Scientist: The target is a mono/diheme cytochrome c family protein from Pseudoxanthomonas.

Target sequence: MGASGQAADAVPFTAQQSAQGARVYAQHCAACHGQQLEGFSGPVLAGPAFYGREMGVPLHATFQYMAREMPVGRPGSLRREDYAALMALILEKNGYPAGDVALDYDTALHADAPLYFHRP

Starting minibinder: QYEKKVRVEGKNSKEELKKLGINEAQIEVVRKRKTIRFLPLMKHEGRDALFLVHVVLLPDGKTFEVIFRKLMDV

Folding the sequences together gives this model.
Amino acid sequence: MGASGQAADAVPFTAQQSAQGARVYAQHCAACHGQQLEGFSGPVLAGPAFYGREMGVPLHATFQYMAREMPVGRPGSLRREDYAALMALILEKNGYPAGDVALDYDTALHADAPLYFHRP
Amino acid sequence: QYEKKVRVEGKNSKEELKKLGINEAQIEVVRKRKTIRFLPLMKHEGRDALFLVHVVLLPDGKTFEVIFRKLMDV
Repeated sequence: MGASGQAADAVPFTAQQSAQGARVYAQHCAACHGQQLEGFSGPVLAGPAFYGREMGVPLHATFQYMAREMPVGRPGSLRREDYAALMALILEKNGYPAGDVALDYDTALHADAPLYFHRP
Repeated sequence: QYEKKVRVEGKNSKEELKKLGINEAQIEVVRKRKTIRFLPLMKHEGRDALFLVHVVLLPDGKTFEVIFRKLMDV
């Protein structure tokens, strides 16, 4: 699996969706997870200190956990589209390519692609 | 419910942390910021699970504590 990703690792999301994710993230997530998703009181979400493919969690598991448990003080409180946008941001910051098809909430809940950091 | 703590110290601490699944970039974060948390896939009782892993450099500056907590089966 190279930096471009194989078909089995592909996840649909758009750059516009990731940009919406960045706004939601700054508002609700950055205090715990860092301005660049690098981690702080909360876990690393992206970048060089994230894990590689061999420890990559199926996307649906991370998404389900986030949608149910986050933000910590108000778990499950965001809109479904905001959770999908947050996942799109995480994917973009971990090196997944954006495309023309948006990631919807139900797709994210069932996606088997592993979530991991793609080294450039 | 499931939680395990492991302490690592001494000259071979980097190699021992790597055997626990902690990569070199993560070790560098812990040395600078004293702590890191991440959410990997790990095996538990033969099954895949989402874990929270927390690595702390203790106040003595030489002992690492690694805490594994299972969050959900996958």

Colleague: All structures and binding outcomes here are predicted rather than measured.

Scientist: Does binding survive the binder substitutions Arg37 to Glu and Met72 to Trp?

Colleague: No, it is predicted to weaken, so both are dropped. On strand 2, Glu37 keeps the backbone pairing with target Val44 but loses arginine's hydrogen bond and packing with target Ser41. On strand 4, Trp72 trades target Ala61 for Gln64 and Arg68. Either change could be responsible.

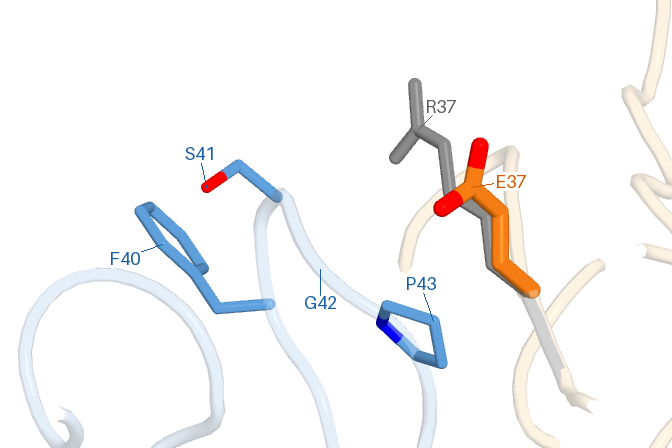
Binder Arg37 to Glu beside target Ser41 and Pro43, with the old side chain gray, the new orange and the target blue. Here and below, any dashes link polar atoms that lie close in one sampled model; the text follows the consensus of the predictions, so the two can differ.

Scientist: Does binding get worse or better with Arg37 to Tyr and Phe38 to Leu?

Colleague: Better, the prediction says, and both carry forward. Tyr37 lies along target Ser41, Gly42 and Pro43, a loop that may suit a flat ring. Position 38 only grazes the target either way. The gain comes despite binder Leu41 losing its backbone hydrogen bond to target Met55.

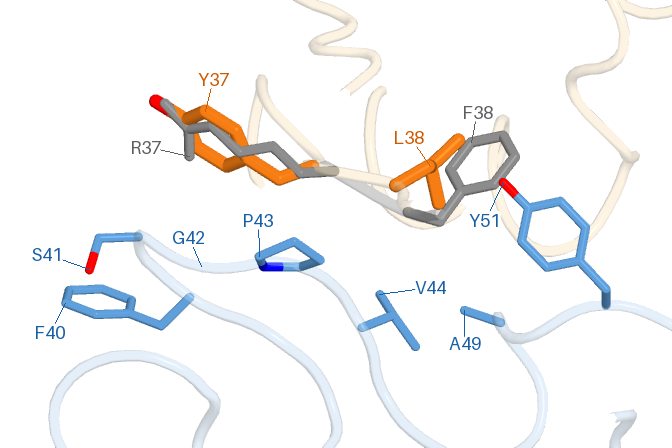
Binder Arg37 to Tyr and Phe38 to Leu, with target Phe40 through Val44, Ala49 and Tyr51.

Scientist: Claim: Gln26 to Trp with Leu38 to Phe beats the best design so far. Agree or disagree?

Colleague: Disagree; predicted binding is far worse. On helix 2, Trp26 still hydrogen-bonds to the backbone of target Ala49, but now rests against target Tyr51 and Met55. Binder Pro40 loses that tyrosine, perhaps crowded by the bulky indole. Phe38 makes only glancing contact.

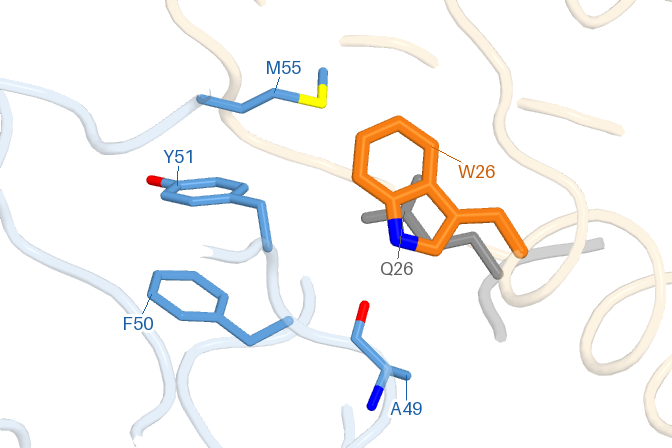
Binder Gln26 to Trp near target Ala49, Tyr51 and Met55.

Scientist: Sort Leu38 to Arg with Val74 to Arg: stronger, weaker or no change.

Colleague: Much weaker, as modelled. Leu38 skimmed the target, and the terminal Val74 touched target Ala61. Charges may suit these largely nonpolar spots poorly, but the variant cannot be placed reliably, so its contacts are unknown.

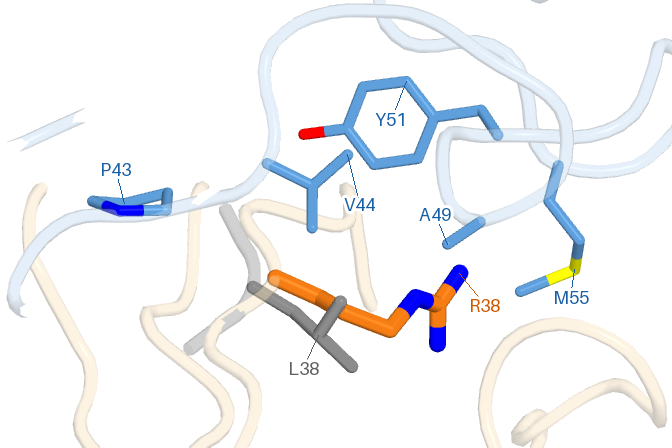
Binder Leu38 to Arg, with target Pro43, Val44, Ala49 and Tyr51.

Scientist: Does Leu50 to Tyr with Leu71 to Ile make a stronger binder?

Colleague: No, a far weaker one is expected. Both positions still meet target Tyr65, and Tyr50, on strand 3, adds a hydrogen bond to target Thr62. However, binder Met72 and Val74 lose target Gln64 and Ala61 respectively, suggesting a disturbed fit along that helix.

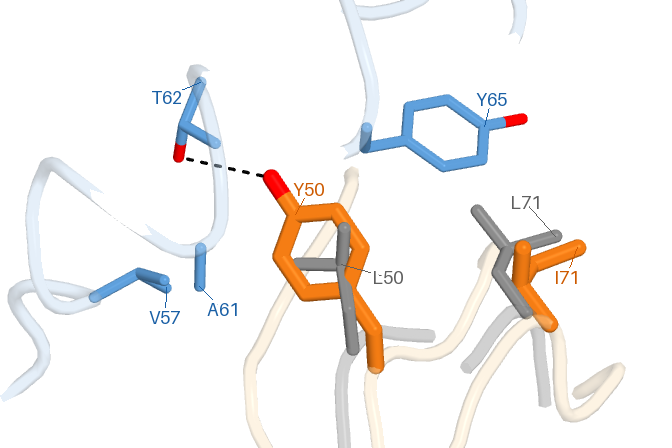
Binder Leu50 to Tyr and Leu71 to Ile near target Ala61, Thr62 and Tyr65.

Scientist: Does binding survive Gly21 to Ile and Met72 to Glu intact?

Colleague: Yes, predicted binding is about the same, and neither is kept. Ile21 reaches from a loop to target Met55. Glu72 exchanges packing against target Gln64 and Tyr65 for a salt bridge with target Arg68. Gains and losses may cancel.

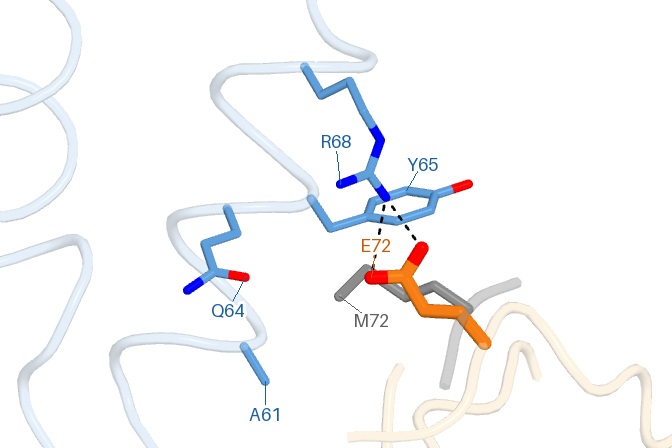
Binder Met72 to Glu beside target Gln64, Tyr65 and Arg68.

Scientist: Is binding worse or better with Gly10 to Arg and Pro40 to Met?

Colleague: Better, by prediction, and both are kept. Loop position 10 has no lasting contact before or after. Pro40 touched target Tyr51, whereas the longer, flexible Met40 reaches target Met55. Binder Leu39 now meets that tyrosine, binder Ala25 meets target Pro48, and binder Arg33 hydrogen-bonds to target Gly39. The benefit may lie in this wider resettling.

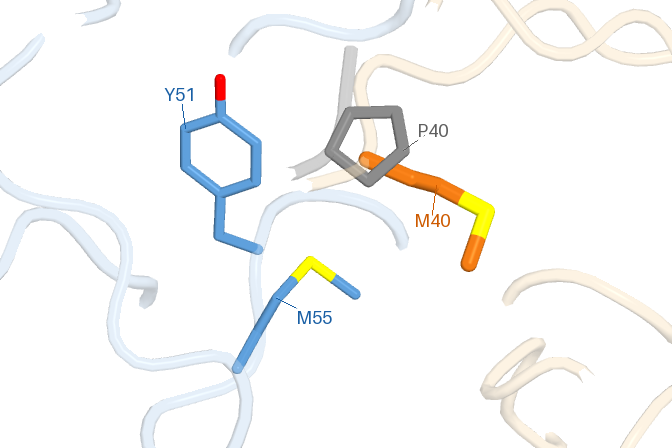
Binder Pro40 to Met near target Tyr51 and Met55.

Scientist: Claim: Arg33 to Glu with Leu39 to Ile improves binding. Agree or disagree?

Colleague: Disagree; computed binding is worse. Glu33, on helix 2, loses the hydrogen bond to target Gly39's backbone. Ile39 keeps target Pro43 but replaces packing against target Tyr51 with a backbone hydrogen bond. Binder Met40 and Leu41 both leave target Met55, which may add to the cost.

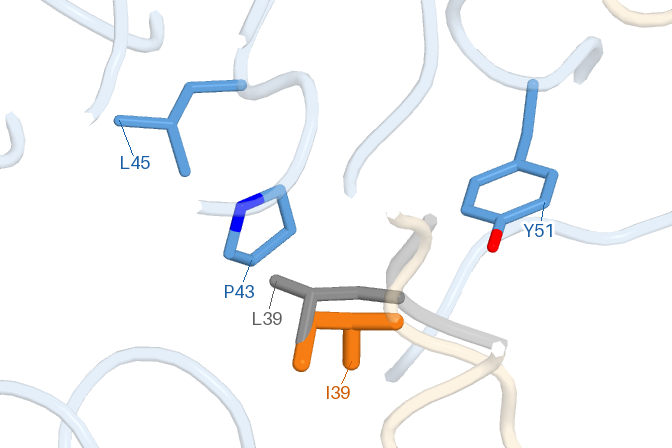
Binder Leu39 to Ile among target Pro43, Leu45 and Tyr51.

Scientist: Where does Leu71 to Pro with Val74 to Ala belong: stronger, weaker or unchanged?

Colleague: Far weaker in the prediction. Pro71 still touches target Tyr65, but binder Met72 no longer does, possibly because proline distorts strand 4. The smaller Ala74 gives up target Ala61 and merely brushes target Arg68.

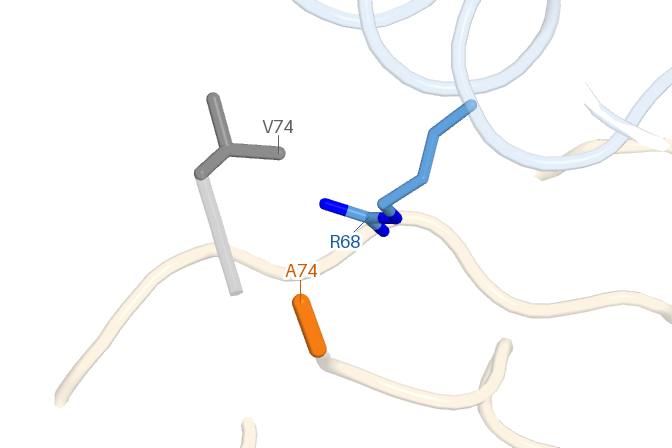
Binder Val74 to Ala near target Arg68, with the old binder overlaid on the new pose.

Scientist: Is the variant with Tyr2 to Arg and Arg33 to Gln a stronger binder?

Colleague: No, it is predicted to be weaker. Neither residue at loop position 2 holds the target. Gln33 loses the bond to target Gly39, perhaps lacking arginine's reach, and binder Met40 slips off target Met55.

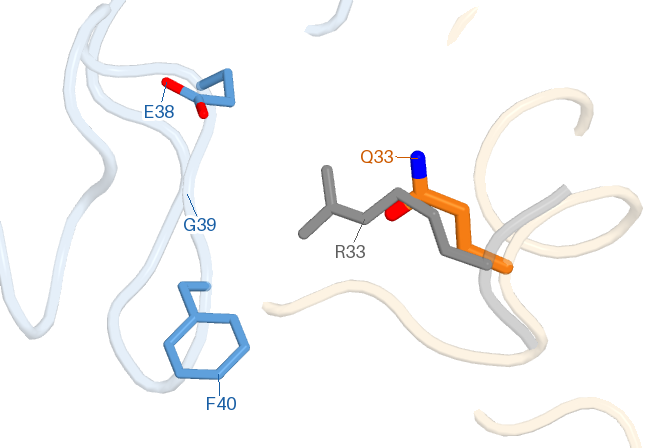
Binder Arg33 to Gln beside target Glu38, Gly39 and Phe40.

Scientist: Does binding come through Gln26 to Ser and Arg33 to Tyr intact?

Colleague: No, modelled binding falls sharply. Gln26 hydrogen-bonded to the target backbone at Ala49 and Phe50 and nestled against the alanine; the short serine keeps only the bond to Ala49. Tyr33 loses target Gly39. Both substitutions remove backbone anchors, so they may share the blame.

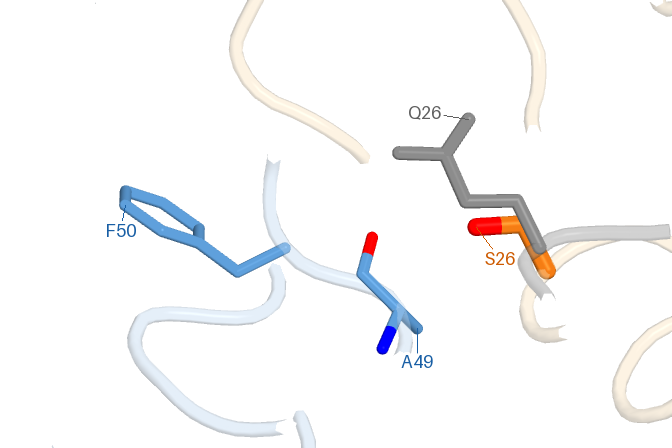
Binder Gln26 to Ser beside target Ala49 and Phe50.

Scientist: Do Tyr37 to Val and Met42 to Asn make binding worse or better?

Colleague: Worse, as computed. Val37 preserves the backbone pairing with target Val44 and touches target Gly42 and Pro43, but loses target Ser41, as Glu37 did. It may be too short to cover that loop. Position 42, further along strand 2, has no stable contact either way.

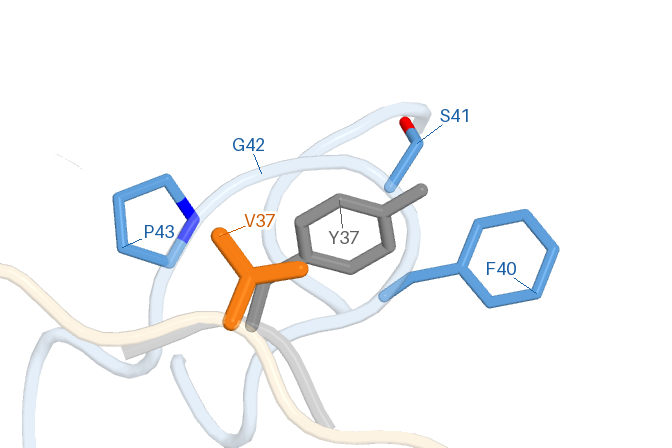
Binder Tyr37 to Val along target Phe40 through Pro43.

Scientist: Claim: Met40 to Phe with Leu41 to Val outdoes the best design so far. Agree or disagree?

Colleague: Disagree; expected binding is much worse. Phe40 turns to target Tyr51, while the shorter Val41 sits on target Val57 and Pro58. Both leave target Met55, a plausible cause.

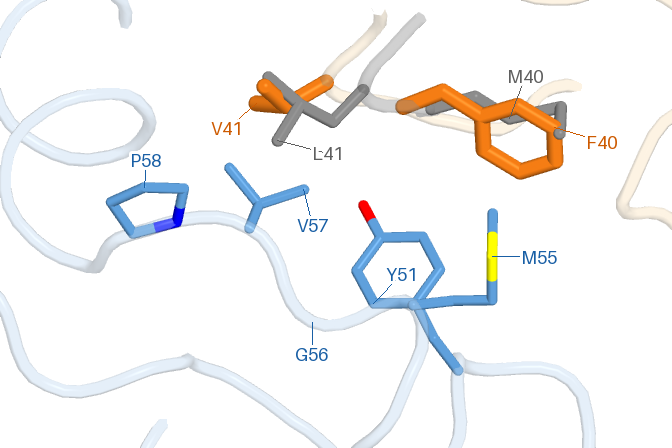
Binder Met40 to Phe and Leu41 to Val near target Tyr51 and Met55 through Pro58.

Scientist: Sort Gln26 to Ile with Met40 to Tyr: stronger, weaker or no change.

Colleague: Much weaker, by prediction. Ile26 still touches target Ala49, but has no amide, and glutamine's hydrogen bonds disappear. Tyr40 retains target Met55 while binder Leu41 loses it. Either loss could matter.

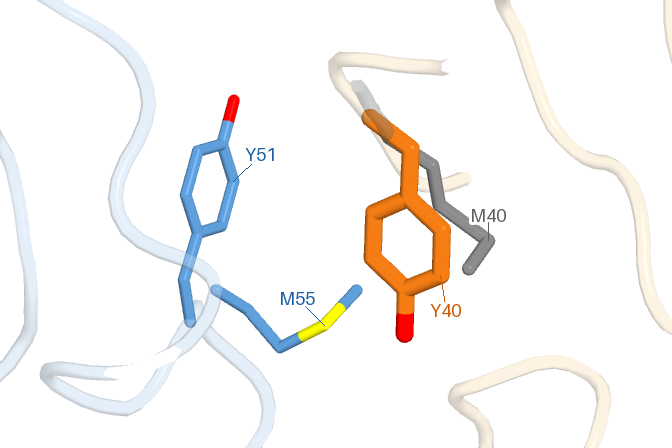
Binder Met40 to Tyr beside target Tyr51 and Met55.

Scientist: Do Thr35 to Asn and Leu38 to Phe give a stronger binder?

Colleague: Yes, stronger as modelled, and both carry forward. Position 35, on strand 2, makes no lasting contact either way, and the restored Phe38, like leucine, only skims the target. Binder Ala25 gains target Ala49, but the contacts explain little. This suggests Trp26 was the problem when Phe38 accompanied it earlier.

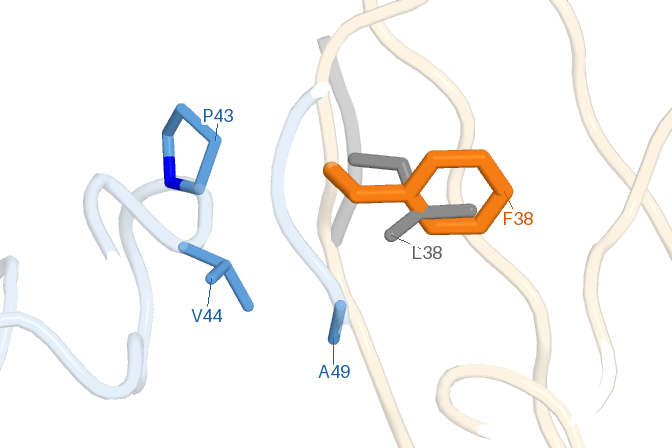
Binder Leu38 to Phe near target Pro43, Val44 and Ala49.

Scientist: Does binding survive Phe38 to Met and Leu41 to Thr intact?

Colleague: No, it is predicted to weaken greatly. Met38 stays peripheral. Leu41 pressed against target Met55 and Val57, whereas Thr41 only grazes target Val57 and Pro58, probably being too small and polar for this patch. Binder Ala25 and Leu39 also lose packing.

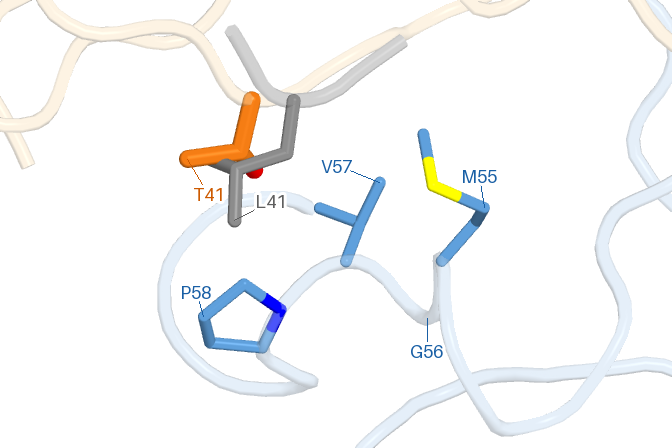
Binder Leu41 to Thr beside target Met55 through Pro58.

Scientist: Which design is best overall?

Colleague: The one carrying Gly10 to Arg, Thr35 to Asn, Arg37 to Tyr and Pro40 to Met, with Phe38 restored. Its modelled interface is confident, and its predicted binding is far better than the starting design's.

Final sequence: QYEKKVRVERKNSKEELKKLGINEAQIEVVRKRKNIYFLMLMKHEGRDALFLVHVVLLPDGKTFEVIFRKLMDV

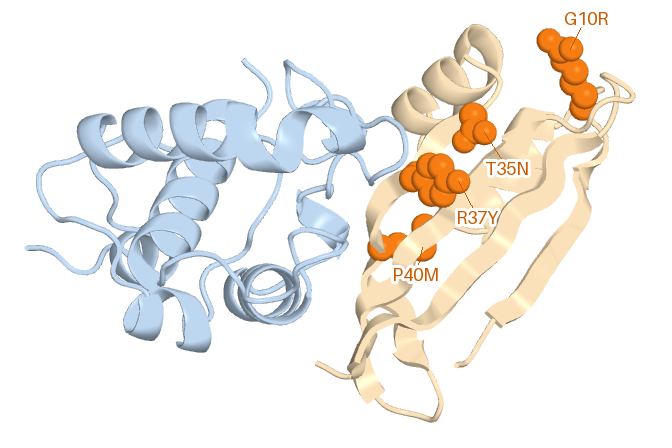
The whole final complex, target pale blue and binder pale orange, with side chains that differ from the start as orange spheres.

Scientist: What does this target want from a binder?

Colleague: The predictions favor a strand paired with the backbone of target Val44, with a ring, Tyr37, covering target Ser41 and Pro43. Along that strand they favor nonpolar side chains with reach: Leu39 against target Pro43 and Tyr51, Met40 against target Met55, and Leu41 against target Met55 and Val57.

On the binder's helix 2, they favor the amide of Gln26 by the backbone of target Ala49. Arg33 also seems worth keeping, although its hydrogen bond comes and goes and is not among the final contacts. Binder Leu50, Leu71, Met72 and Val74 supply a hydrophobic face for the target helix around Ala61 and Tyr65.

Substitutions came in pairs, so individual preferences are inferences. With that caution, the predictions disfavor replacing binder Gln26 or Arg33, shortening Tyr37 or Leu41, putting proline at position 71, or placing arginines at positions 38 and 74 together.